A tryptophan with several heavy-chain side chains gathered around it is the most distinctive residue of this binding site. It belongs to a transcription repressor from a monocot (Liliopsida), of which the sequence shown may be a single domain, and the binder is an antibody Fv. All structures here are models, and every verdict on binding is a prediction drawn from them, not a measurement.

Target: MEEAKPETGIEESITMSISSEDPYQDFRASMEEMVVAHELREWHSLQELLHCYLRLNERKNHKVIMLAFVDLLMQLMEMEKEV

Starting design: VH: QVQLVQSGAEVKKPGSSVKVSCKASGGILSLAPVGWVRQAPGQGLEWVGSVDPSNGKTNYARKFQGRVTITADKSSNIAYMELTSLRFEDTAVYYCARYLSLGDFGSGDHPSAVTFVWGQGTTVTVSS VL: QSALTQPPSASGSPGQSVTISCTGTYNDIGYEYYDSWYQQHAGKVPKLMIFEDERRPSGVPDRFSGSKSGNTASLTVSGLQAEDEADYYCSSYDSSENYLVFGGGTKLTVL

Backbone model:
Amino acid sequence: MEEAKPETGIEESITMSISSEDPYQDFRASMEEMVVAHELREWHSLQELLHCYLRLNERKNHKVIMLAFVDLLMQLMEMEKEV
Amino acid sequence: QVQLVQSGAEVKKPGSSVKVSCKASGGILSLAPVGWVRQAPGQGLEWVGSVDPSNGKTNYARKFQGRVTITADKSSNIAYMELTSLRFEDTAVYYCARYLSLGDFGSGDHPSAVTFVWGQGTTVTVSS
Amino acid sequence: QSALTQPPSASGSPGQSVTISCTGTYNDIGYEYYDSWYQQHAGKVPKLMIFEDERRPSGVPDRFSGSKSGNTASLTVSGLQAEDEADYYCSSYDSSENYLVFGGGTKLTVL
Repeated sequence: MEEAKPETGIEESITMSISSEDPYQDFRASMEEMVVAHELREWHSLQELLHCYLRLNERKNHKVIMLAFVDLLMQLMEMEKEV
Repeated sequence: QVQLVQSGAEVKKPGSSVKVSCKASGGILSLAPVGWVRQAPGQGLEWVGSVDPSNGKTNYARKFQGRVTITADKSSNIAYMELTSLRFEDTAVYYCARYLSLGDFGSGDHPSAVTFVWGQGTTVTVSS
Repeated sequence: QSALTQPPSASGSPGQSVTISCTGTYNDIGYEYYDSWYQQHAGKVPKLMIFEDERRPSGVPDRFSGSKSGNTASLTVSGLQAEDEADYYCSSYDSSENYLVFGGGTKLTVL
């Protein structure tokens, strides 16, 4: 799913703009949209999502990307408990 | 509420072995990496090792190298930690936990790792 | 042997702030790694409170904050409440060994 090259429309969805005021919130919201839009429900798909964010964003943002991803995983696990 | 369910308490003699299981509830993280942490009575947390169920890759703390084997069965979503040549000081609660490392995603410049969801723990008592 | 040193105990009265330190072994390797903090109530499993020195996962109250200077990480609990009474562990990734290391733990008492 996330195997597209940097020049695709996916790139616009998951890259941080140079003017971001709250990178954590931007990545967190973007990841939620990708999970919903692409119905990501398996670990392999979530791993690929993280790889895409790390590949398409500058290294200075990798820490905040990882934090957003961990929070996303914890939220998804909490939602599964309610089922 | 527990996402990881561990096998029950074990009482073992010195020199024997123990194999603790950790079953992930089905769902989104069933194949995510698993780490093992132990806690002796009244003591702190101590890393034992980890396994990535997707490829079977393991990493063991030096203290346990040669005595521990950590495995994962992808089809059942169960990870295992086996500790051999048990000693009295191996008496502890053994936890499995979800483990994520930035190094696993090619971010070697910022090595970081975290355990973020923990099993209920398995008490292993080594007694003669 | 633990590369992370924590005070064995800390205490404060309700509403006050308490800071718990976590100091790495002095080698150059230690201070480039990021610390996490875990809370463990008596008889319960640990819970992640701080990741990457200063970030809180969703659901962790903002009165918990983390910082790091050199090889010393700090967890500060402001507006101390009775429910904060627990053991607190720092953790760091040791890239030379490729696994997590935990501090010895700090028992926080609310007076």

Numbering is sequential along each chain. The prefixes H: and L: mark the antibody's heavy and light chains, and unprefixed residues belong to the target. Each mutant is made from, and compared with, the best design so far, called the template.

The site is mostly helical. At the start, the tryptophan, W43, is met by CDR-H1 and by H:L100 of CDR-H3. The heavy chain also covers a hydrophobic stretch that includes M66, F69, L73 and M77. The light chain, chiefly through CDR-L2 and the adjoining framework, lies along K63, L67, V70 and D71.

The mutant combining H:L31F and L:S58V ranks about level with the starting design, which remains the template. In CDR-H1, H:L31 rests against W43, whereas the larger phenylalanine only grazes it. In CDR-L2, valine adds some packing on D71 and keeps the hydrogen bond to it, which comes from the backbone and so does not need serine.

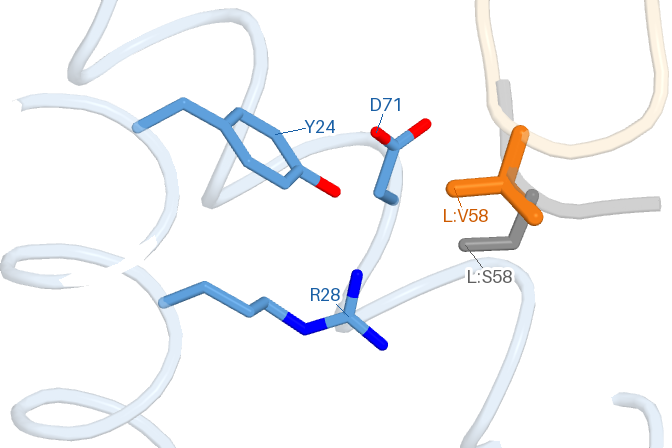
L:S58V with target residues Y24, R28 and D71; in the close-ups the old side chain is gray, the new one orange and the target's residues blue. Dashes in these pictures mark polar contacts in a single prediction; the text follows the consensus of the predictions, so the two can differ.

With H:L31K and H:S101N, predicted affinity is essentially unchanged, and neither change is kept. Lysine, like phenylalanine, loses most of the contact with W43, while H:101 in CDR-H3 has no stable contact as serine or asparagine. The packing of H:L31 on the tryptophan therefore seems dispensable.

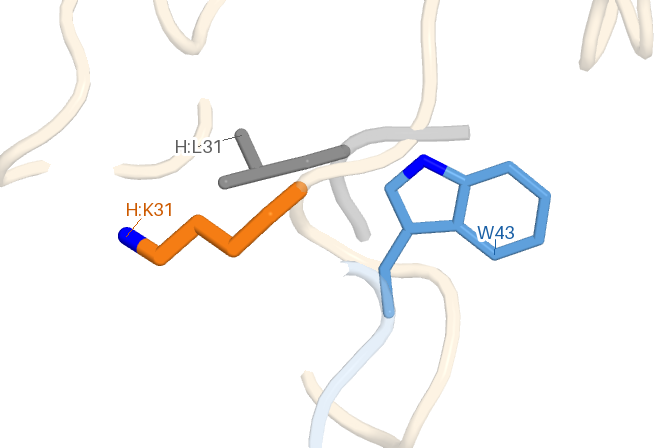
H:L31K beside target residue W43.

H:S30R together with H:F116L scores above the template and replaces it. Neither residue at H:30 in CDR-H1 holds a contact with the target. At H:116 in CDR-H3, leucine keeps the phenylalanine's contacts with L73 and M77 but gives up M74, and elsewhere H:Q3 gains a hydrogen bond to E80. A smaller aliphatic group may settle more easily against this helix, but the two changes are not tested apart, so neither can take the credit.

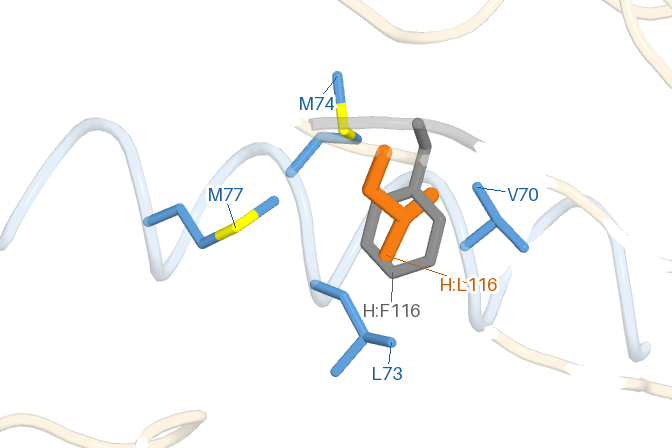
H:F116L with target residues V70, L73, M74 and M77.

L:Y34D leaves the ranking much as it was and is not carried forward. The CDR-L1 tyrosine only brushes K63, while aspartate forms a salt bridge with it, and L:F51 and L:E52 pick up contacts with M66. These additions bring no clear gain, perhaps because the ion pair only just repays the cost of taking its charges out of water.

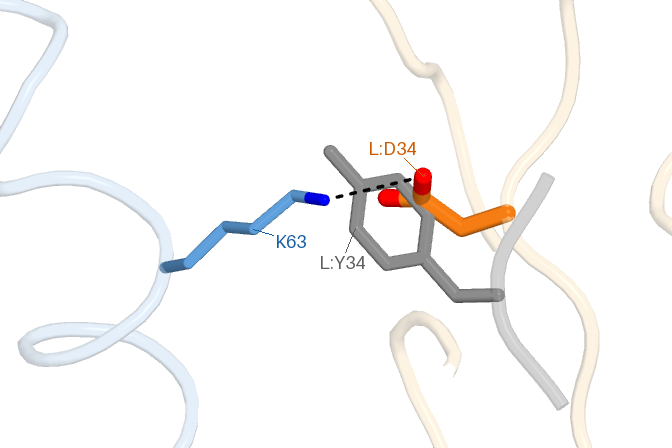
L:Y34D beside target residue K63.

Predicted affinity falls with H:P33N, and the template stands. The CDR-H1 proline lies against W43, but the mutant cannot be placed reliably on the target, so its contacts are unknown. Proline offers a nonpolar ring to the indole and restrains the loop's backbone, and a flexible, polar asparagine plausibly loses both benefits.

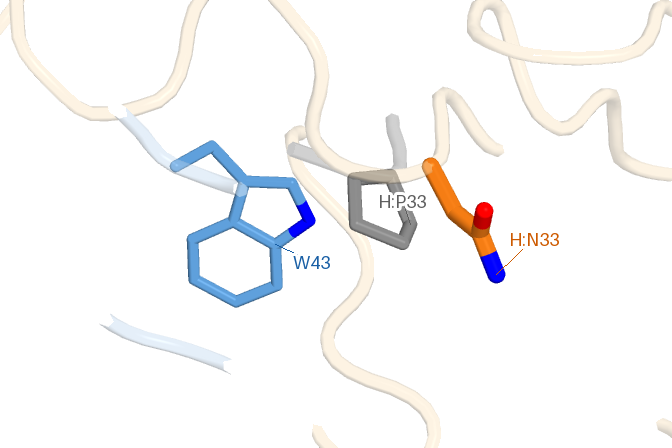
H:P33N beside target residue W43.

The L:E54D mutant ranks higher and becomes the template. This CDR-L2 glutamate hardly reaches K63, whereas aspartate makes a salt bridge with it. Since the charge is the same, the likely advantage is geometric: the shorter side chain holds its carboxylate where the lysine can meet it. The contrast with L:Y34D suggests that the value of a bridge to K63 depends on where it comes from.

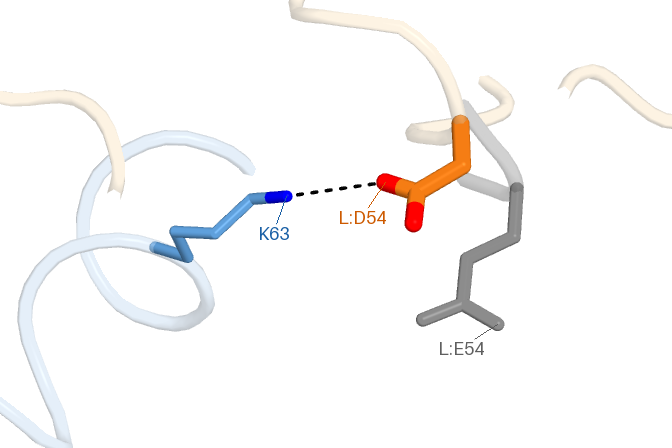
L:E54D beside target residue K63.

Pairing H:A32V with H:L102A lowers predicted affinity, and both are dropped. Valine in CDR-H1 still touches W43, but alanine in CDR-H3 loses the leucine's hold on M66. H:I28 also loses its backbone hydrogen bond with W43 and its contact with L46, and H:F105 leaves L50, although H:R98 gains M77. Crowding beside the tryptophan, lost hydrophobic cover on M66, or both could be responsible.

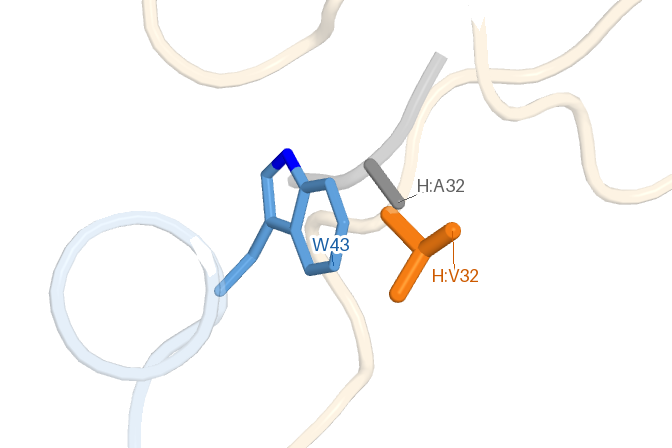
H:A32V beside target residue W43.

H:L100N scores far below the template and is discarded. The CDR-H3 leucine sits against W43, near the hydrophobic stretch, and with asparagine no dependable binding pose emerges. The two side chains are similar in size, which points to polarity as the problem: an amide would find few hydrogen-bond partners on so nonpolar a surface.

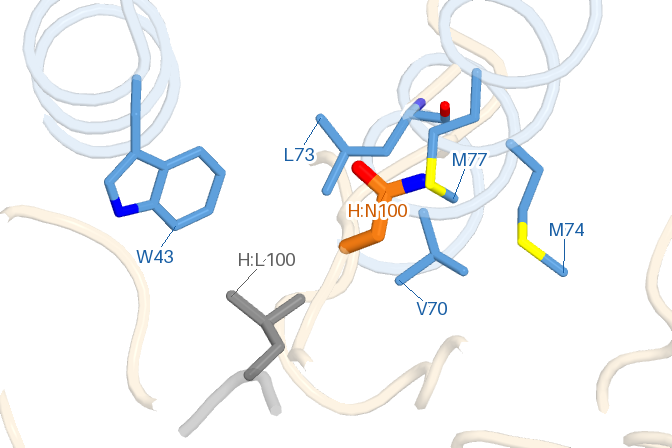
H:L100N, with the mutant laid onto the earlier design's pose, and target residues W43, V70, L73, M74 and M77.

The mutant carrying H:V117I and L:F51E ranks lower, so the template is retained. Isoleucine in CDR-H3 meets M77 just as valine does. At the framework position L:51, glutamate still touches L67 and V70, but it replaces an aromatic ring with a negative charge close to D71. H:L116 loses L73 and L:S58 loses its packing on D71, while L:Y34 gains K63. Repulsion at the edge of a hydrophobic patch is the likelier cause, though this pair alone cannot establish it.

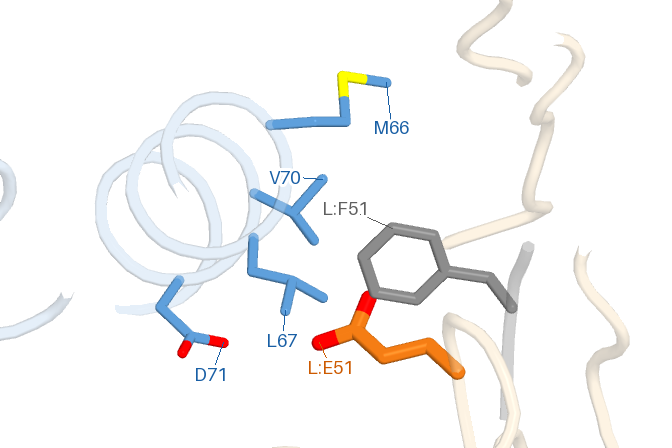
L:F51E with target residues M66, L67, V70 and D71.

With L:D54W, predicted affinity falls sharply, and the aspartate stays. The salt bridge to K63 disappears, and tryptophan finds no lasting contact in exchange. A large aromatic surface appears to be no substitute for a well-placed carboxylate here.

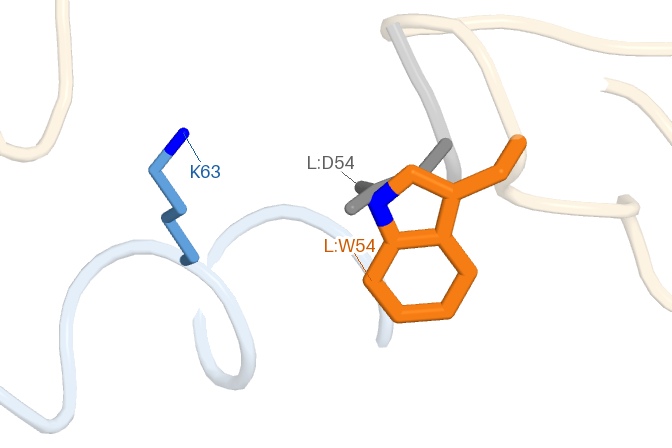
L:D54W with target residue K63.

H:L100M combined with L:P57Y ranks far lower and is not adopted. Methionine keeps W43 and adds L73, and the CDR-L2 tyrosine reaches M74, where proline only skims L67 and D71. Against these gains, H:L116 loses L73, H:V117 loses M77, and L:S58 loses its backbone hydrogen bond to D71. The new side chains may be displacing their neighbors from the helix, but the damage cannot be assigned to either one.

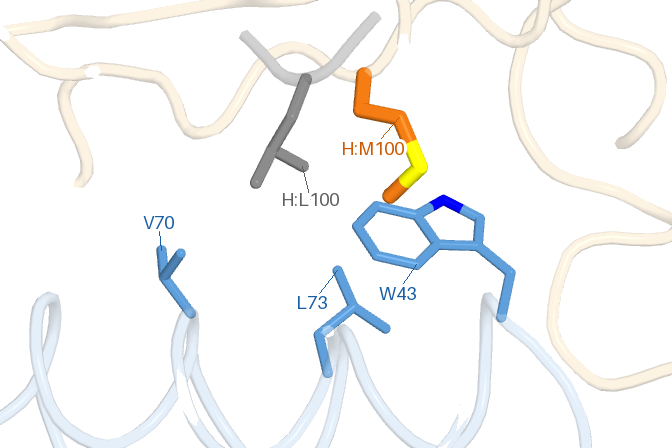
H:L100M with target residues W43, V70 and L73.

L:R56F makes no appreciable difference to predicted affinity, and the template is unchanged. The CDR-L2 arginine has only a glancing contact with L67, whereas phenylalanine packs against V70, and L:E52 gains packing on K63. However, L:R55 leaves L67, and L:S58 loses both its hydrogen bond and its packing with D71. The loop seems to trade one set of contacts for another of similar worth.

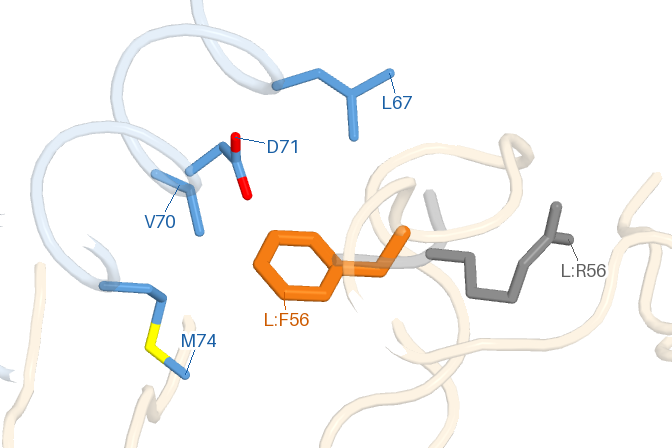
L:R56F with target residues L67, V70, D71 and M74.

On its own, H:V117I scores about the same as the template and is not kept. Both branched side chains contact M77, and the loss of H:F105 from L50 carries no evident penalty. This strengthens the inference that L:F51E causes the decline when the two changes are made together.

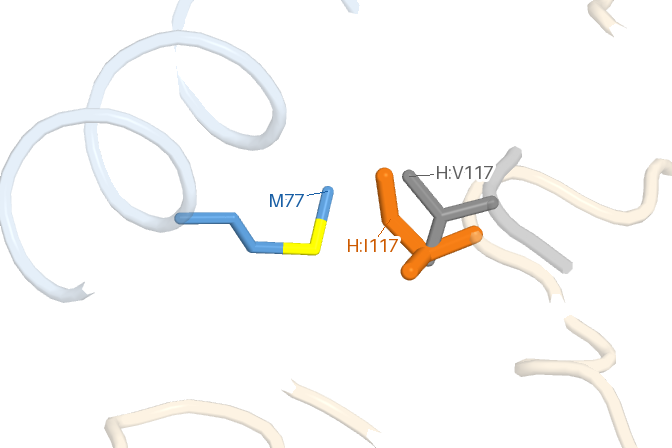
H:V117I beside target residue M77.

The L:D54R mutant scores below the template, which again keeps its aspartate. Arginine cannot form the salt bridge with the like-charged K63 and makes no other stable contact. Glutamate, tryptophan and arginine all lack the bridge and all rank below aspartate, although the contacts do not explain why tryptophan fares worse than arginine.

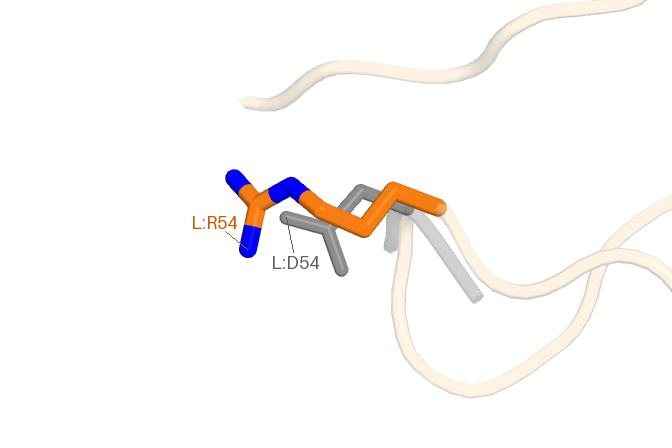
L:D54R, with the old binder laid onto the new pose and no target residue close enough to be drawn.

Predicted affinity rises with H:F105Y, and this mutant becomes the template. The CDR-H3 phenylalanine lies on L50 and L54, yet tyrosine has no steady contact with the target. The gains appear elsewhere, as H:I28 reaches L73 and M77 and H:L102 reaches V70. The benefit is probably indirect: the hydroxyl may favor a more exposed position for the ring and let the heavy chain reseat on the hydrophobic stretch.

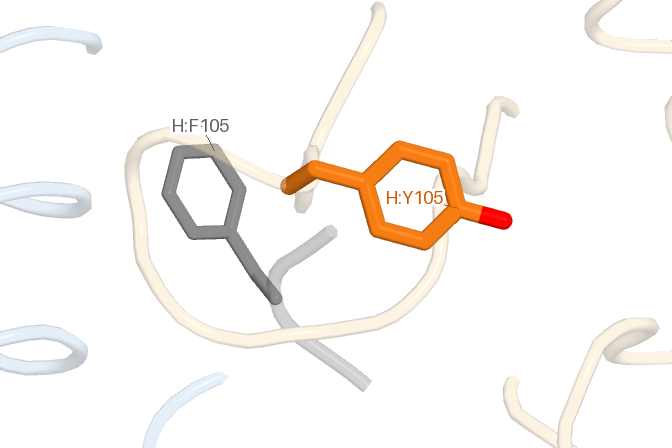
H:F105Y, with the old binder laid onto the new pose and no target residue close enough to be drawn.

H:D52S ranks lower than the new template and is set aside. Neither aspartate nor serine at this CDR-H2 position keeps a stable contact in these models, so the contacts do not account for the result. H44 lies nearby, and the carboxylate may help through that proximity or by supporting the antibody's own loops.

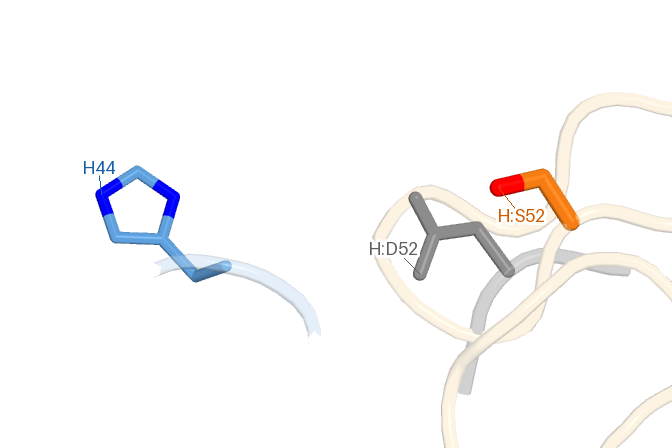
H:D52S near target residue H44.

With H:G106E and L:R55L, the design scores above the template, and both changes are kept. In CDR-H3, glutamate is as marginal a partner for R55 as glycine is. In CDR-L2, leucine preserves the arginine's packing on K63 and L67 while removing a positive charge beside the lysine, which may be favorable. H:Q3 gains a hydrogen bond to the M77 backbone and packing on K81, H:I28 exchanges R41 and L73 for W43, and H:L102 leaves V70. The share of each change is unresolved.

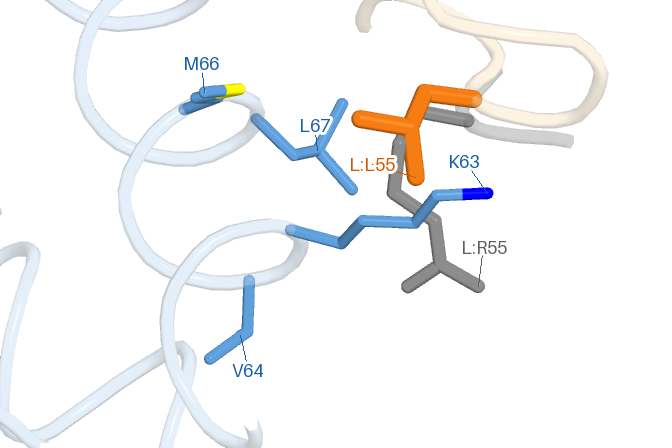
L:R55L with target residues K63, V64, M66 and L67.

This mutant is the best design overall. It carries H:S30R, H:F105Y, H:G106E, H:F116L, L:E54D and L:R55L, ranks far higher than the starting design, and has a confidently predicted interface.

Final design: VH: QVQLVQSGAEVKKPGSSVKVSCKASGGILRLAPVGWVRQAPGQGLEWVGSVDPSNGKTNYARKFQGRVTITADKSSNIAYMELTSLRFEDTAVYYCARYLSLGDYESGDHPSAVTLVWGQGTTVTVSS VL: QSALTQPPSASGSPGQSVTISCTGTYNDIGYEYYDSWYQQHAGKVPKLMIFEDDLRPSGVPDRFSGSKSGNTASLTVSGLQAEDEADYYCSSYDSSENYLVFGGGTKLTVL

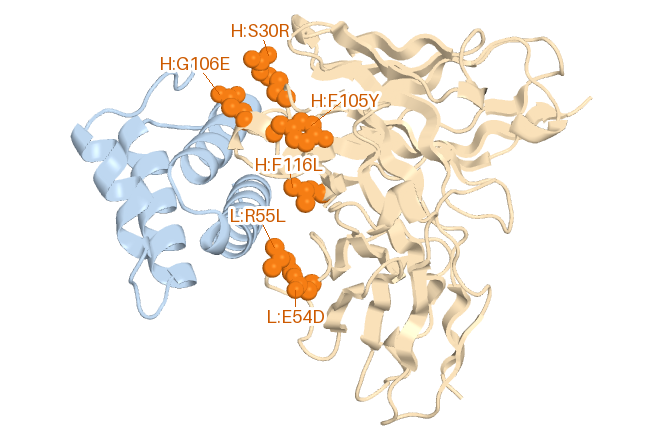
The whole final complex, with the target pale blue, the binder pale orange and the side chains that differ from the start as orange spheres.

The predictions favor a binder that covers W43 and the neighboring hydrophobic stretch with nonpolar side chains. H:I28, H:L29, H:A32, H:P33 and H:L100 surround the tryptophan, with leucine at H:100 and proline at H:33 the best supported by single changes. H:L102 covers M66, valine or isoleucine at H:117 covers M77, and an aromatic L:F51 spans M66, L67 and V70. H:31 tolerates varied side chains, and tyrosine is preferred to phenylalanine at H:105 despite making no direct contact.

Around this core, the models favor a few precisely placed polar groups: aspartate at L:54 for K63, aspartate at H:52, which hydrogen-bonds to H44 in the final model, and backbone hydrogen bonds from L:E52 to K63 and from L:S58 to D71. They disfavor asparagine at H:33 or H:100, a bulky or positive residue at L:54, and probably an acid at L:51 beside D71. They also caution against larger side chains that win a new contact while their neighbors lose their hold on the helix.